Mutating a nanobody against a hemerythrin domain-containing protein

The target is a hemerythrin domain-containing protein from a Pseudonocardiaceae bacterium: MSTLREHDLITVLSEDHRAVEQAFEQLQDRQGSSTQRSTLARDVAAALRRHAEAEERHLYPLVRRELPDGAARADRELSEHAEAERVMADLAQVGSGDERFETLVAELVGLVRNHVQEEEHELFPRLVQAVPAGTLRELGTYARQVTDSDLTPSPGRRGPV

The starting nanobody, with residues numbered sequentially along the chain: QVQLQESGGGLEQAGDSLRLSCAASGLTYRMYRIGWFRQAPGKEREFVAYIYLSISLTYYTNSVKGRFTISRDNAKNTVYLQMNSLKPEDTAVYYCARIRGANKYVTVEDADYWGQGTQVTVSS

The two are predicted to dock like this:
């Protein structure tokens, strides 16, 4: 097994998907206090927005450039991001004690799981075949930088992002 | 560079409580986890608990569920392990570590930066 791919774009995005899925499992199991569940939902939404930004900046331009159907595919993925954002905005207006909280969580979970499944089972394999590994590694570094704003900034060369 | 430093270990009696601290610096990645591992005398290092730095998501090994609580204080860049109802079996060197990836079931191979360790001893 090679560990040289641990920071390529596909790995970075897939790790985000696993972390979000673990959080979705907790939300759907209704674990924790009302405050803990509201905090988790807010944190997941923030994480999804950062994830979507990394995809919009680095993944979808690559899709447009490298795949024969890339423009149409990238447009569809962007539409799915917009739909998830509408649900996240609605979710932000309710607390976990509101009857609508569970409905909105279920809607968000469904939208994101479908989006993730299409990316991991169809889109990512096609990109791995079409794009050099070195390019995917470079883009992975940039994708991580897009989301550094929630952590203490690194003393890195190009600033924290 | 990621730097992790544990503190708060000591000698306790069974049933007592102890809080460990892990001061972290240099964390640049949004989905990294900080976790605690422990190594009892003559045994291999084993996973105890982790917390995601960017979301309120935690996980515990079964033997500590309900007794240990992992938490974070982002203002202080510190992760805590509150250990209640200590047992002699909790005696170990406790290590703070950065955990890569997002696999739910974590092993030592998933950690890529380690602190120096802090000794916890629980007498009966």
């Amino acid at each position: 097994m090679s560990t040289l791919r641990e920071h390529d774009l596909i790995t970075v995005l897939s790790e985000d998907h696993r972390a979000v899925e673990q959080a979705f499992e907790q939300l759907q199991d209704r674990q924790g206090s009302s405050t803990q569940r509201s905090t988790l939902a807010r944190d997941v939404a923030a994480a999804l927005r950062r994830h979507a930004e990394a995809e919009e900046r680095h993944l979808y331009p690559l899709v447009r450039r490298e795949l024969p159907d890339g423009a149409a595919r990238a447009d569809r993925e962007l539409s799915e991001h917009a739909e998830a954002e509408r649900v996240m905005a609605d979710l932000a207006q309710v607390g976990s004690g509101d009857e609508r909280f569970e409905t909105l969580v279920a809607e968000l979970v469904g939208l994101v799981r479908n989006h993730v499944q299409e990316e991991e089972h169809e889109l990512f394999p096609r990109l791995v075949q079409a794009v050099p590994a070195g390019t995917l590694r470079e883009l992975g570094t940039y994708a991580r930088q897009v989301t550094d704003s929630d952590l203490t900034p690194s003393p890195g060369r190009r600033g924290p992002v | 560079q990621v730097q992790l430093q544990e503190s708060g270990g000591g000698l306790e009696q069974a049933g007592d409580s102890l809080r460990l601290s892990c001061a972290a610096s240099g964390l640049t990645y949004r989905m990294y986890r900080i976790g605690w591992f422990r190594q009892a005398p003559g045994k291999e290092r084993e996973f105890v608990a982790y917390i995601y730095l960017s979301i309120s998501l935690t996980y515990y090994t079964n033997s500590v569920k309900g007794r240990f609580t992992i938490s974070r204080d982002n203002a202080k860049n510190t992760v805590y392990l509150q250990m209640n109802s200590l047992k002699p079996e909790d005696t170990a060197v406790y290590y703070c570590a950065r955990i890569r990836g997002a696999n739910k079931y974590v092993t030592v191979e998933d950690a890529d930066y380690w602190g120096q360790g802090t000794q916890v001893t629980v007498s009966s």

All structures and binding effects here are model predictions, and experiments might show otherwise.

Trial 1. Y52N, in CDR2, is predicted to bind more weakly than the starting design. The binder's Y52 rests against target A19 and hydrogen-bonds to target Q22, whereas the variant cannot be placed reliably. Asparagine can also form hydrogen bonds, but probably lacks the reach and broad surface to do both jobs.

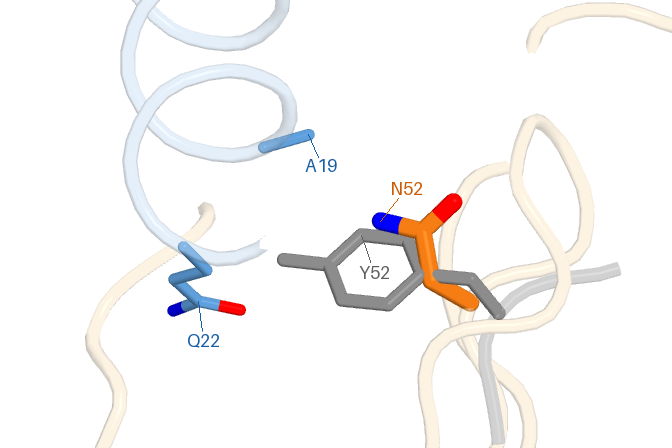
Y52N beside target A19 and Q22, with the old side chain in gray, the new one in orange and target residues in blue. Dashes in these pictures mark polar contacts in a single prediction; the text counts only contacts that most of the models share.

Trial 2. Y32R+Y59L+G101R, one mutation in each CDR, underperforms the starting design in silico. Binder Y32 hydrogen-bonds to target R144, G101 grazes target E15, and Y59 makes no lasting contact. The variant's placement is uncertain. An arginine at 32 could repel R144, though any of the three mutations may be responsible.

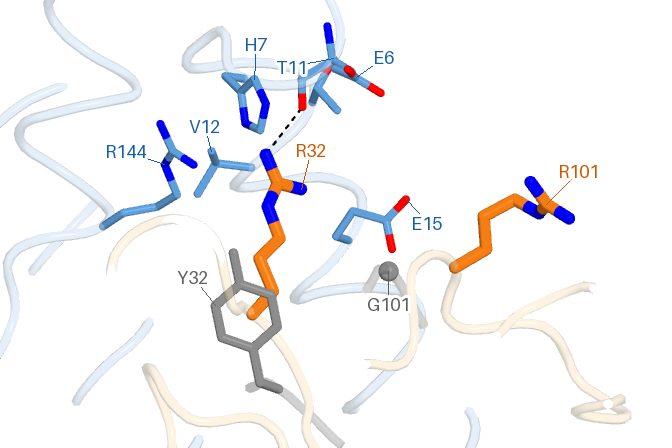
Y32R and G101R, with target residues including E15 and R144.

Trial 3. A102G, in CDR3, is a better predicted binder and becomes the best design so far. The alanine lies against target E15 and R18, which the glycine only brushes, while binder R100 gains a hydrogen bond to target H7. Losing a methyl group may let the loop settle more comfortably, even at the cost of some direct contact.

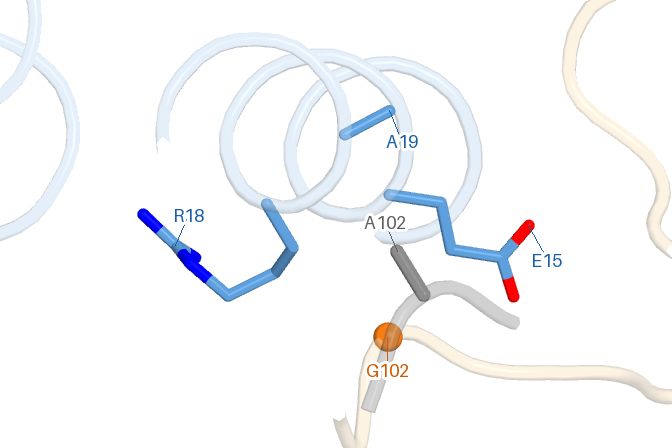
A102G near target E15, R18 and A19.

Trial 4. Y52V+I55H+K104Y, in CDR2 and CDR3, is a far poorer predicted binder than the best design so far. Before the change, binder Y52 and K104 both lean on target Q22, K104 forms a salt bridge with target E25, and I55 touches target D43. The variant docks differently: V52 and H55 lie by target E56, and Y104 meets target R64, D75 and L78. Removing several anchors at once probably undermines the original site.

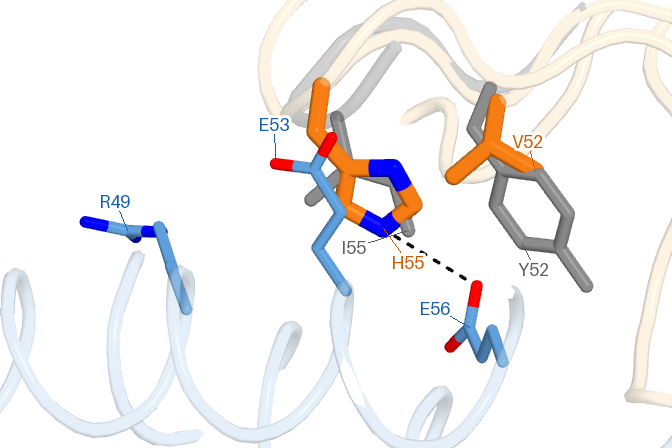
I55H and Y52V near target R49, E53 and E56, with the earlier binder laid onto the variant's pose.

Trial 5. Y29E+Y50K+G101I, spanning all three CDRs, is predicted to bind much more weakly. In the best design so far, binder Y29 skims target R144, Y50 hydrogen-bonds to target Q22, and the G101 backbone hydrogen-bonds to target E15. No dependable complex emerges for the variant. Glutamate might seem a good partner for R144, but its effect cannot be separated from losing Y50 or putting a branched side chain at 101.

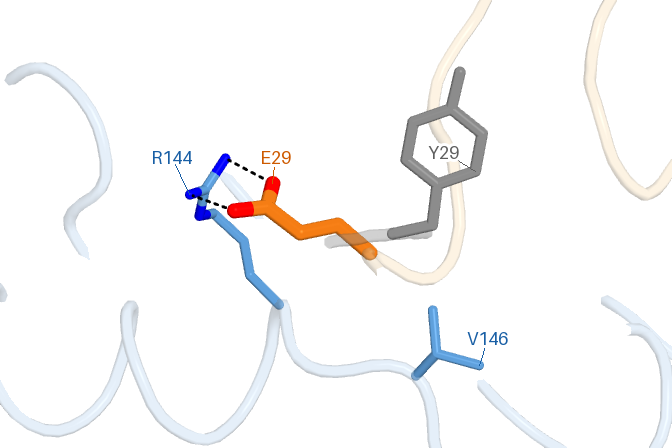
Y29E beside target R144 and V146.

Trial 6. L53R, in CDR2, underperforms in silico. Neither leucine nor arginine holds a contact with the target here, yet the binder shifts and its M31 loses touch with target D16. The effect appears indirect, and the contacts do not reveal its cause.

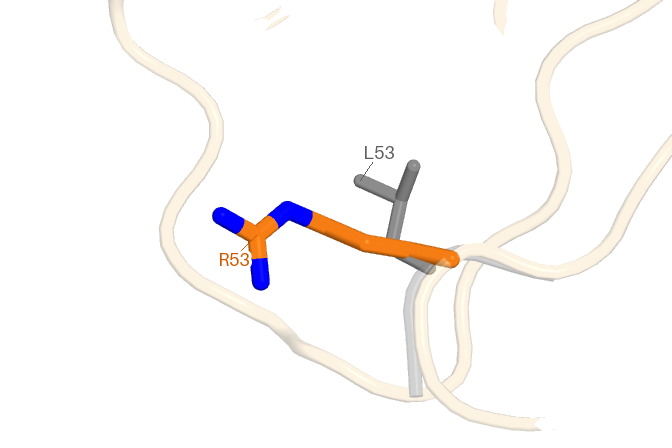
L53R, with no target residue close enough to be drawn.

Trial 7. With M31L+G102A+N103Y, in CDR1 and CDR3, predicted binding is far weaker. Binder M31 nestles among target D16, A19 and A47, G102 lightly meets target E15 and R18, and N103 has no regular partner. The model cannot settle on a position for the variant. Branched leucine may fit less well than flexible methionine, but the set also undoes the favorable glycine from trial 3.

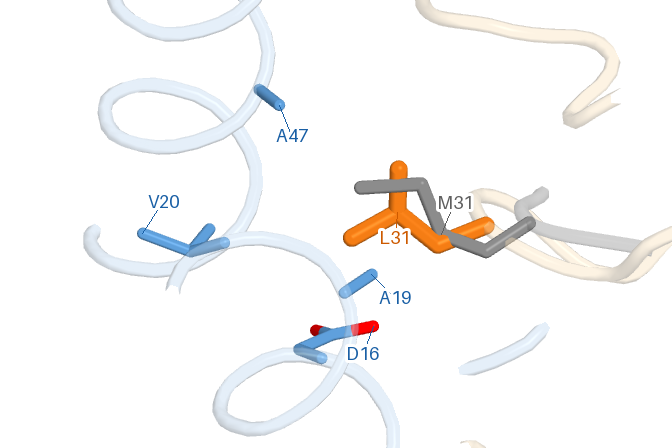
M31L among target D16, A19, V20 and A47.

Trial 8. Y29H+S54F, in CDR1 and CDR2, underperforms by a wide margin in silico. The original residues make only glancing contacts, Y29 with target R144 and S54 with target R50, yet the variant has no reliable docking position. A phenyl ring may be too large for the serine's spot, or histidine may be a poor substitute for tyrosine.

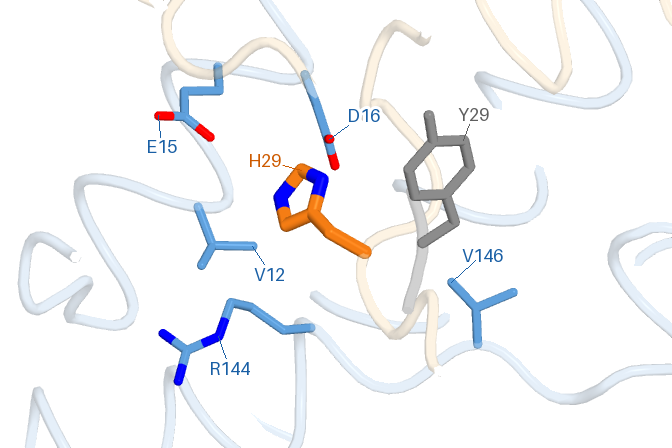
Y29H with target residues including E15, D16 and R144.

Trial 9. S54G+I55L, both in CDR2, is predicted to bind more tightly, and both mutations are carried forward. Where I55 reaches only target D43, L55 also covers target A19 and V44, a small nonpolar patch. G54 sits lightly by target D43 and R50, and binder R100 gains a salt bridge to target E15. Leucine's shape plausibly suits the patch, with glycine perhaps easing the loop into place, but neither is tested alone.

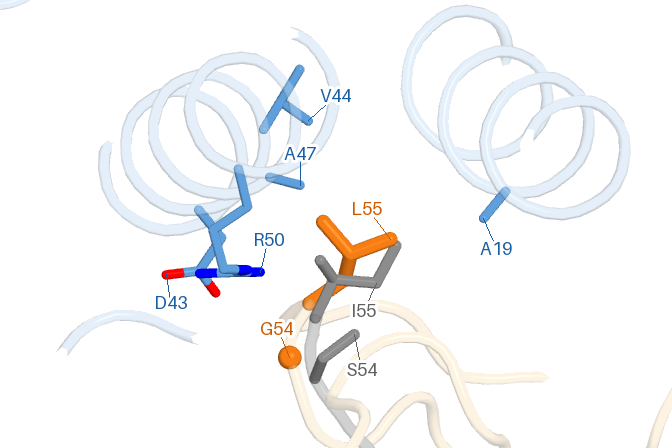
I55L and S54G near target A19, D43, V44, A47 and R50.

Trial 10. L57K, in CDR2, gives a much poorer predicted binder than the new best design so far. Binder L57 fits against target Q22, A23 and Q26, and with lysine the model finds no convincing complex. The spot probably favors a compact nonpolar side chain over a long, charged one.

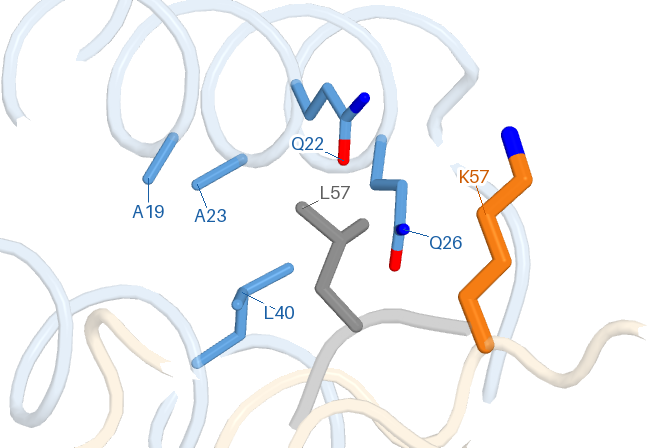
L57K beside target A19, Q22, A23, Q26 and L40.

Trial 11. L27A+Y32S+L53R, in CDR1 and CDR2, outperforms the best design so far in silico and takes its place. None of the new residues keeps hold of the target, and of the old ones only Y32 grazes it, at R144. The binder shifts: its R30 gains hydrogen bonds with target T147 and D148, and its Y50 settles against target Q22, while M31 loses target A47 and R100 loses its salt bridge to target E15. The benefit seems to come from repositioning. Since L53R alone is unfavorable in trial 6, its effect may depend on its surroundings, or the other two mutations may outweigh it.

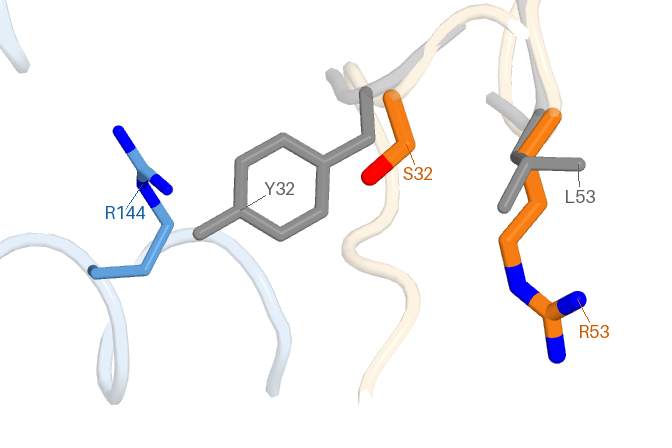
Y32S and L53R, with target R144.

Trial 12. Y29Q, in CDR1, is predicted to bind more weakly. Glutamine meets the same target residues as tyrosine, R144 and D148, but neighboring binder R30 loses its hydrogen bond to the backbone of target T147. New contacts from R30 to target D148 and from M31 to target A47 evidently do not compensate. The tyrosine ring may help hold CDR1 in position.

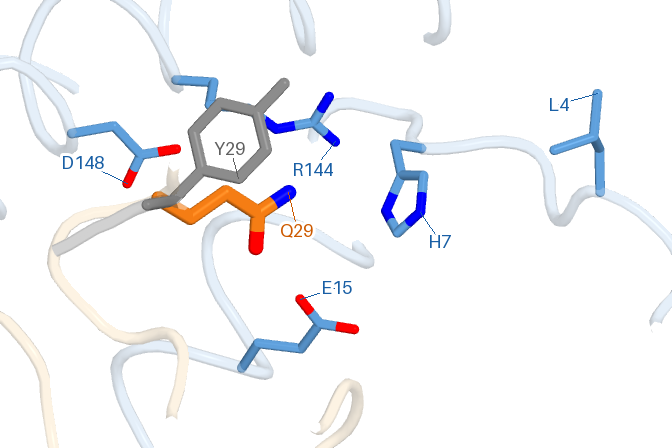
Y29Q with target residues including R144 and D148.

Trial 13. L57Y+R100F, in CDR2 and CDR3, is a poorer predicted binder. Tyrosine keeps the leucine's contacts with target Q22 and Q26 but misses the nonpolar A23 and L40. Phenylalanine trades the arginine's hydrogen bond to target H7 for contact with target L4. Binder M31 also moves from target A19 to A47, and Y50 sits less snugly on target Q22. Either new ring could account for the decline.

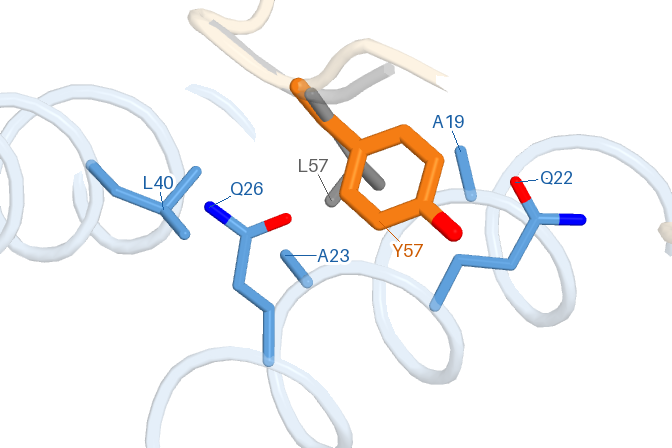
L57Y beside target A19, Q22, A23, Q26 and L40.

Trial 14. L55N, in CDR2, falls far below the best design so far in predicted binding. The leucine spans target A19, D43 and V44, and without it the binder's placement becomes uncertain. Asparagine is similar in size but polar, which suggests that this patch needs a hydrophobic side chain.

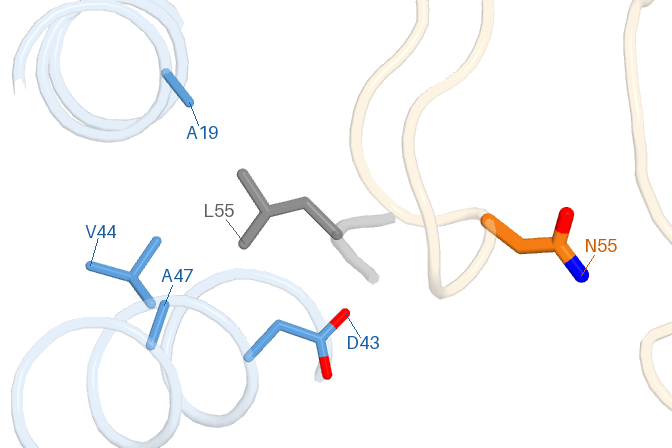
L55N near target A19, D43, V44 and A47, with the variant laid onto the earlier design's pose.

Trial 15. Y29K+Y59H, in CDR1 and CDR2, underperforms heavily in silico. Lysine keeps the tyrosine's two partners and forms a salt bridge with target D148, but brings its positive charge close to target R144. Histidine loses the faint contact of Y59 with target Q22. As in trial 12, binder R30 gives up its bond to target T147, again hinting that the ring at 29 matters, though Y59H may share the blame.

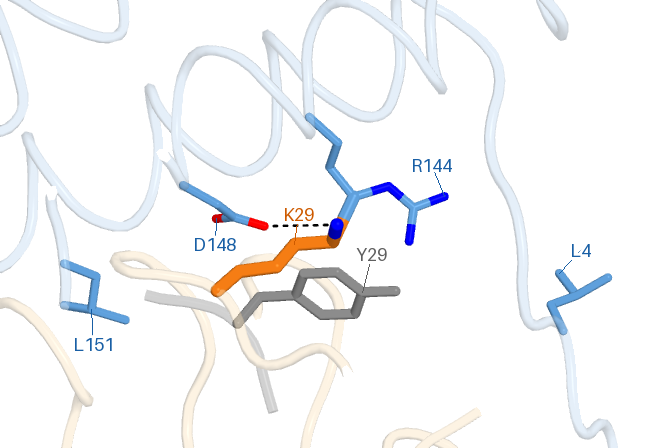
Y29K near target L4, R144, D148 and L151.

Trial 16. G101Y, in CDR3, is predicted to bind far more weakly. The tyrosine lies against target E15, but the backbone hydrogen bond that glycine makes to that residue disappears, and binder Y50 loses its close fit with target Q22. Having no side chain probably lets the loop approach the target helix, consistent with the unfavorable sets containing arginine or isoleucine here.

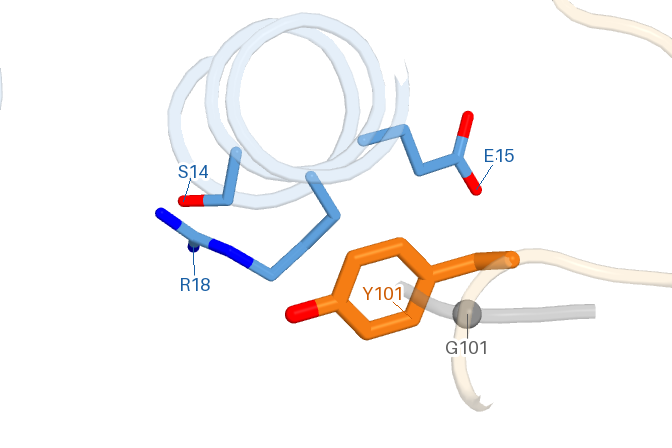
G101Y beside target S14, E15 and R18.

Trial 17. L55I+G102A+N103P, in CDR2 and CDR3, is a far poorer predicted binder. Isoleucine retains only target D43, giving up A19 and V44. Alanine presses more fully on target E15 and R18 than glycine does, and position 103 stays clear of the target. Binder G101 loses its hydrogen bond to target E15, L57 loses target L40, and Y50 loosens against target Q22. Two earlier changes are reversed here, and proline may also stiffen CDR3, so no single cause stands out.

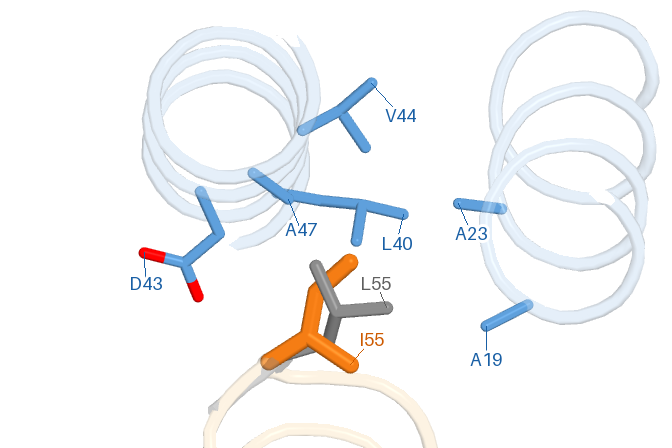
L55I among target A19, A23, L40, D43, V44 and A47.

The best design overall is the one from trial 11, carrying L27A+Y32S+L53R+S54G+I55L+A102G. It is a far better predicted binder than the starting nanobody, and its interface is modelled with confidence.

Its sequence is: QVQLQESGGGLEQAGDSLRLSCAASGATYRMSRIGWFRQAPGKEREFVAYIYRGLSLTYYTNSVKGRFTISRDNAKNTVYLQMNSLKPEDTAVYYCARIRGGNKYVTVEDADYWGQGTQVTVSS

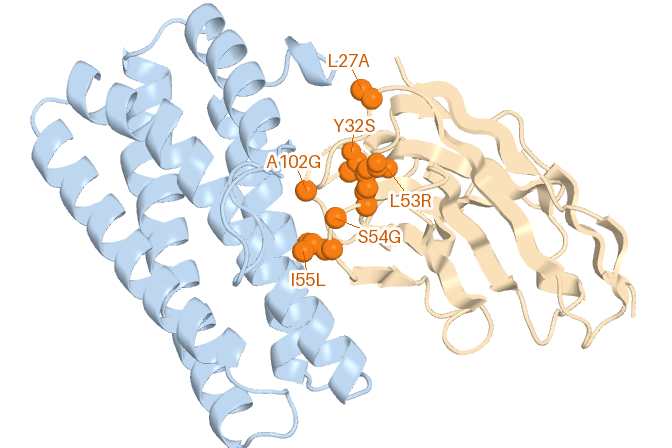
The final complex, with the target in pale blue, the binder in pale orange and side chains that differ from the start as orange spheres.

For this target, the predictions favor a hydrophobic CDR2 surface edged with hydrogen bonds. Leucine at binder position 55 covers target A19 and V44, leucine at 57 reaches target A23 and L40, and S56 between them hydrogen-bonds to target D43. Binder Y50 and Y52 both bond to and rest on target Q22, while K104 pairs with target E25.

In CDR3, the predictions favor glycine at 101 and 102, with the backbone of 101 bonding to target E15 and R100 to target H7. In CDR1, they favor tyrosine at 29 against target R144 and D148. Beside it, R30 bonds to target T147 and D148 despite the like charge of nearby target R50, and M31 lies on target D16 and A19.

The clearest changes to avoid, each unfavorable on its own in the predictions, are asparagine at 52 or 55, lysine at 57, glutamine at 29 and a bulky ring at 101. Added contact is no guarantee of improvement, and small residues that leave the loops room to settle appear to serve this target well.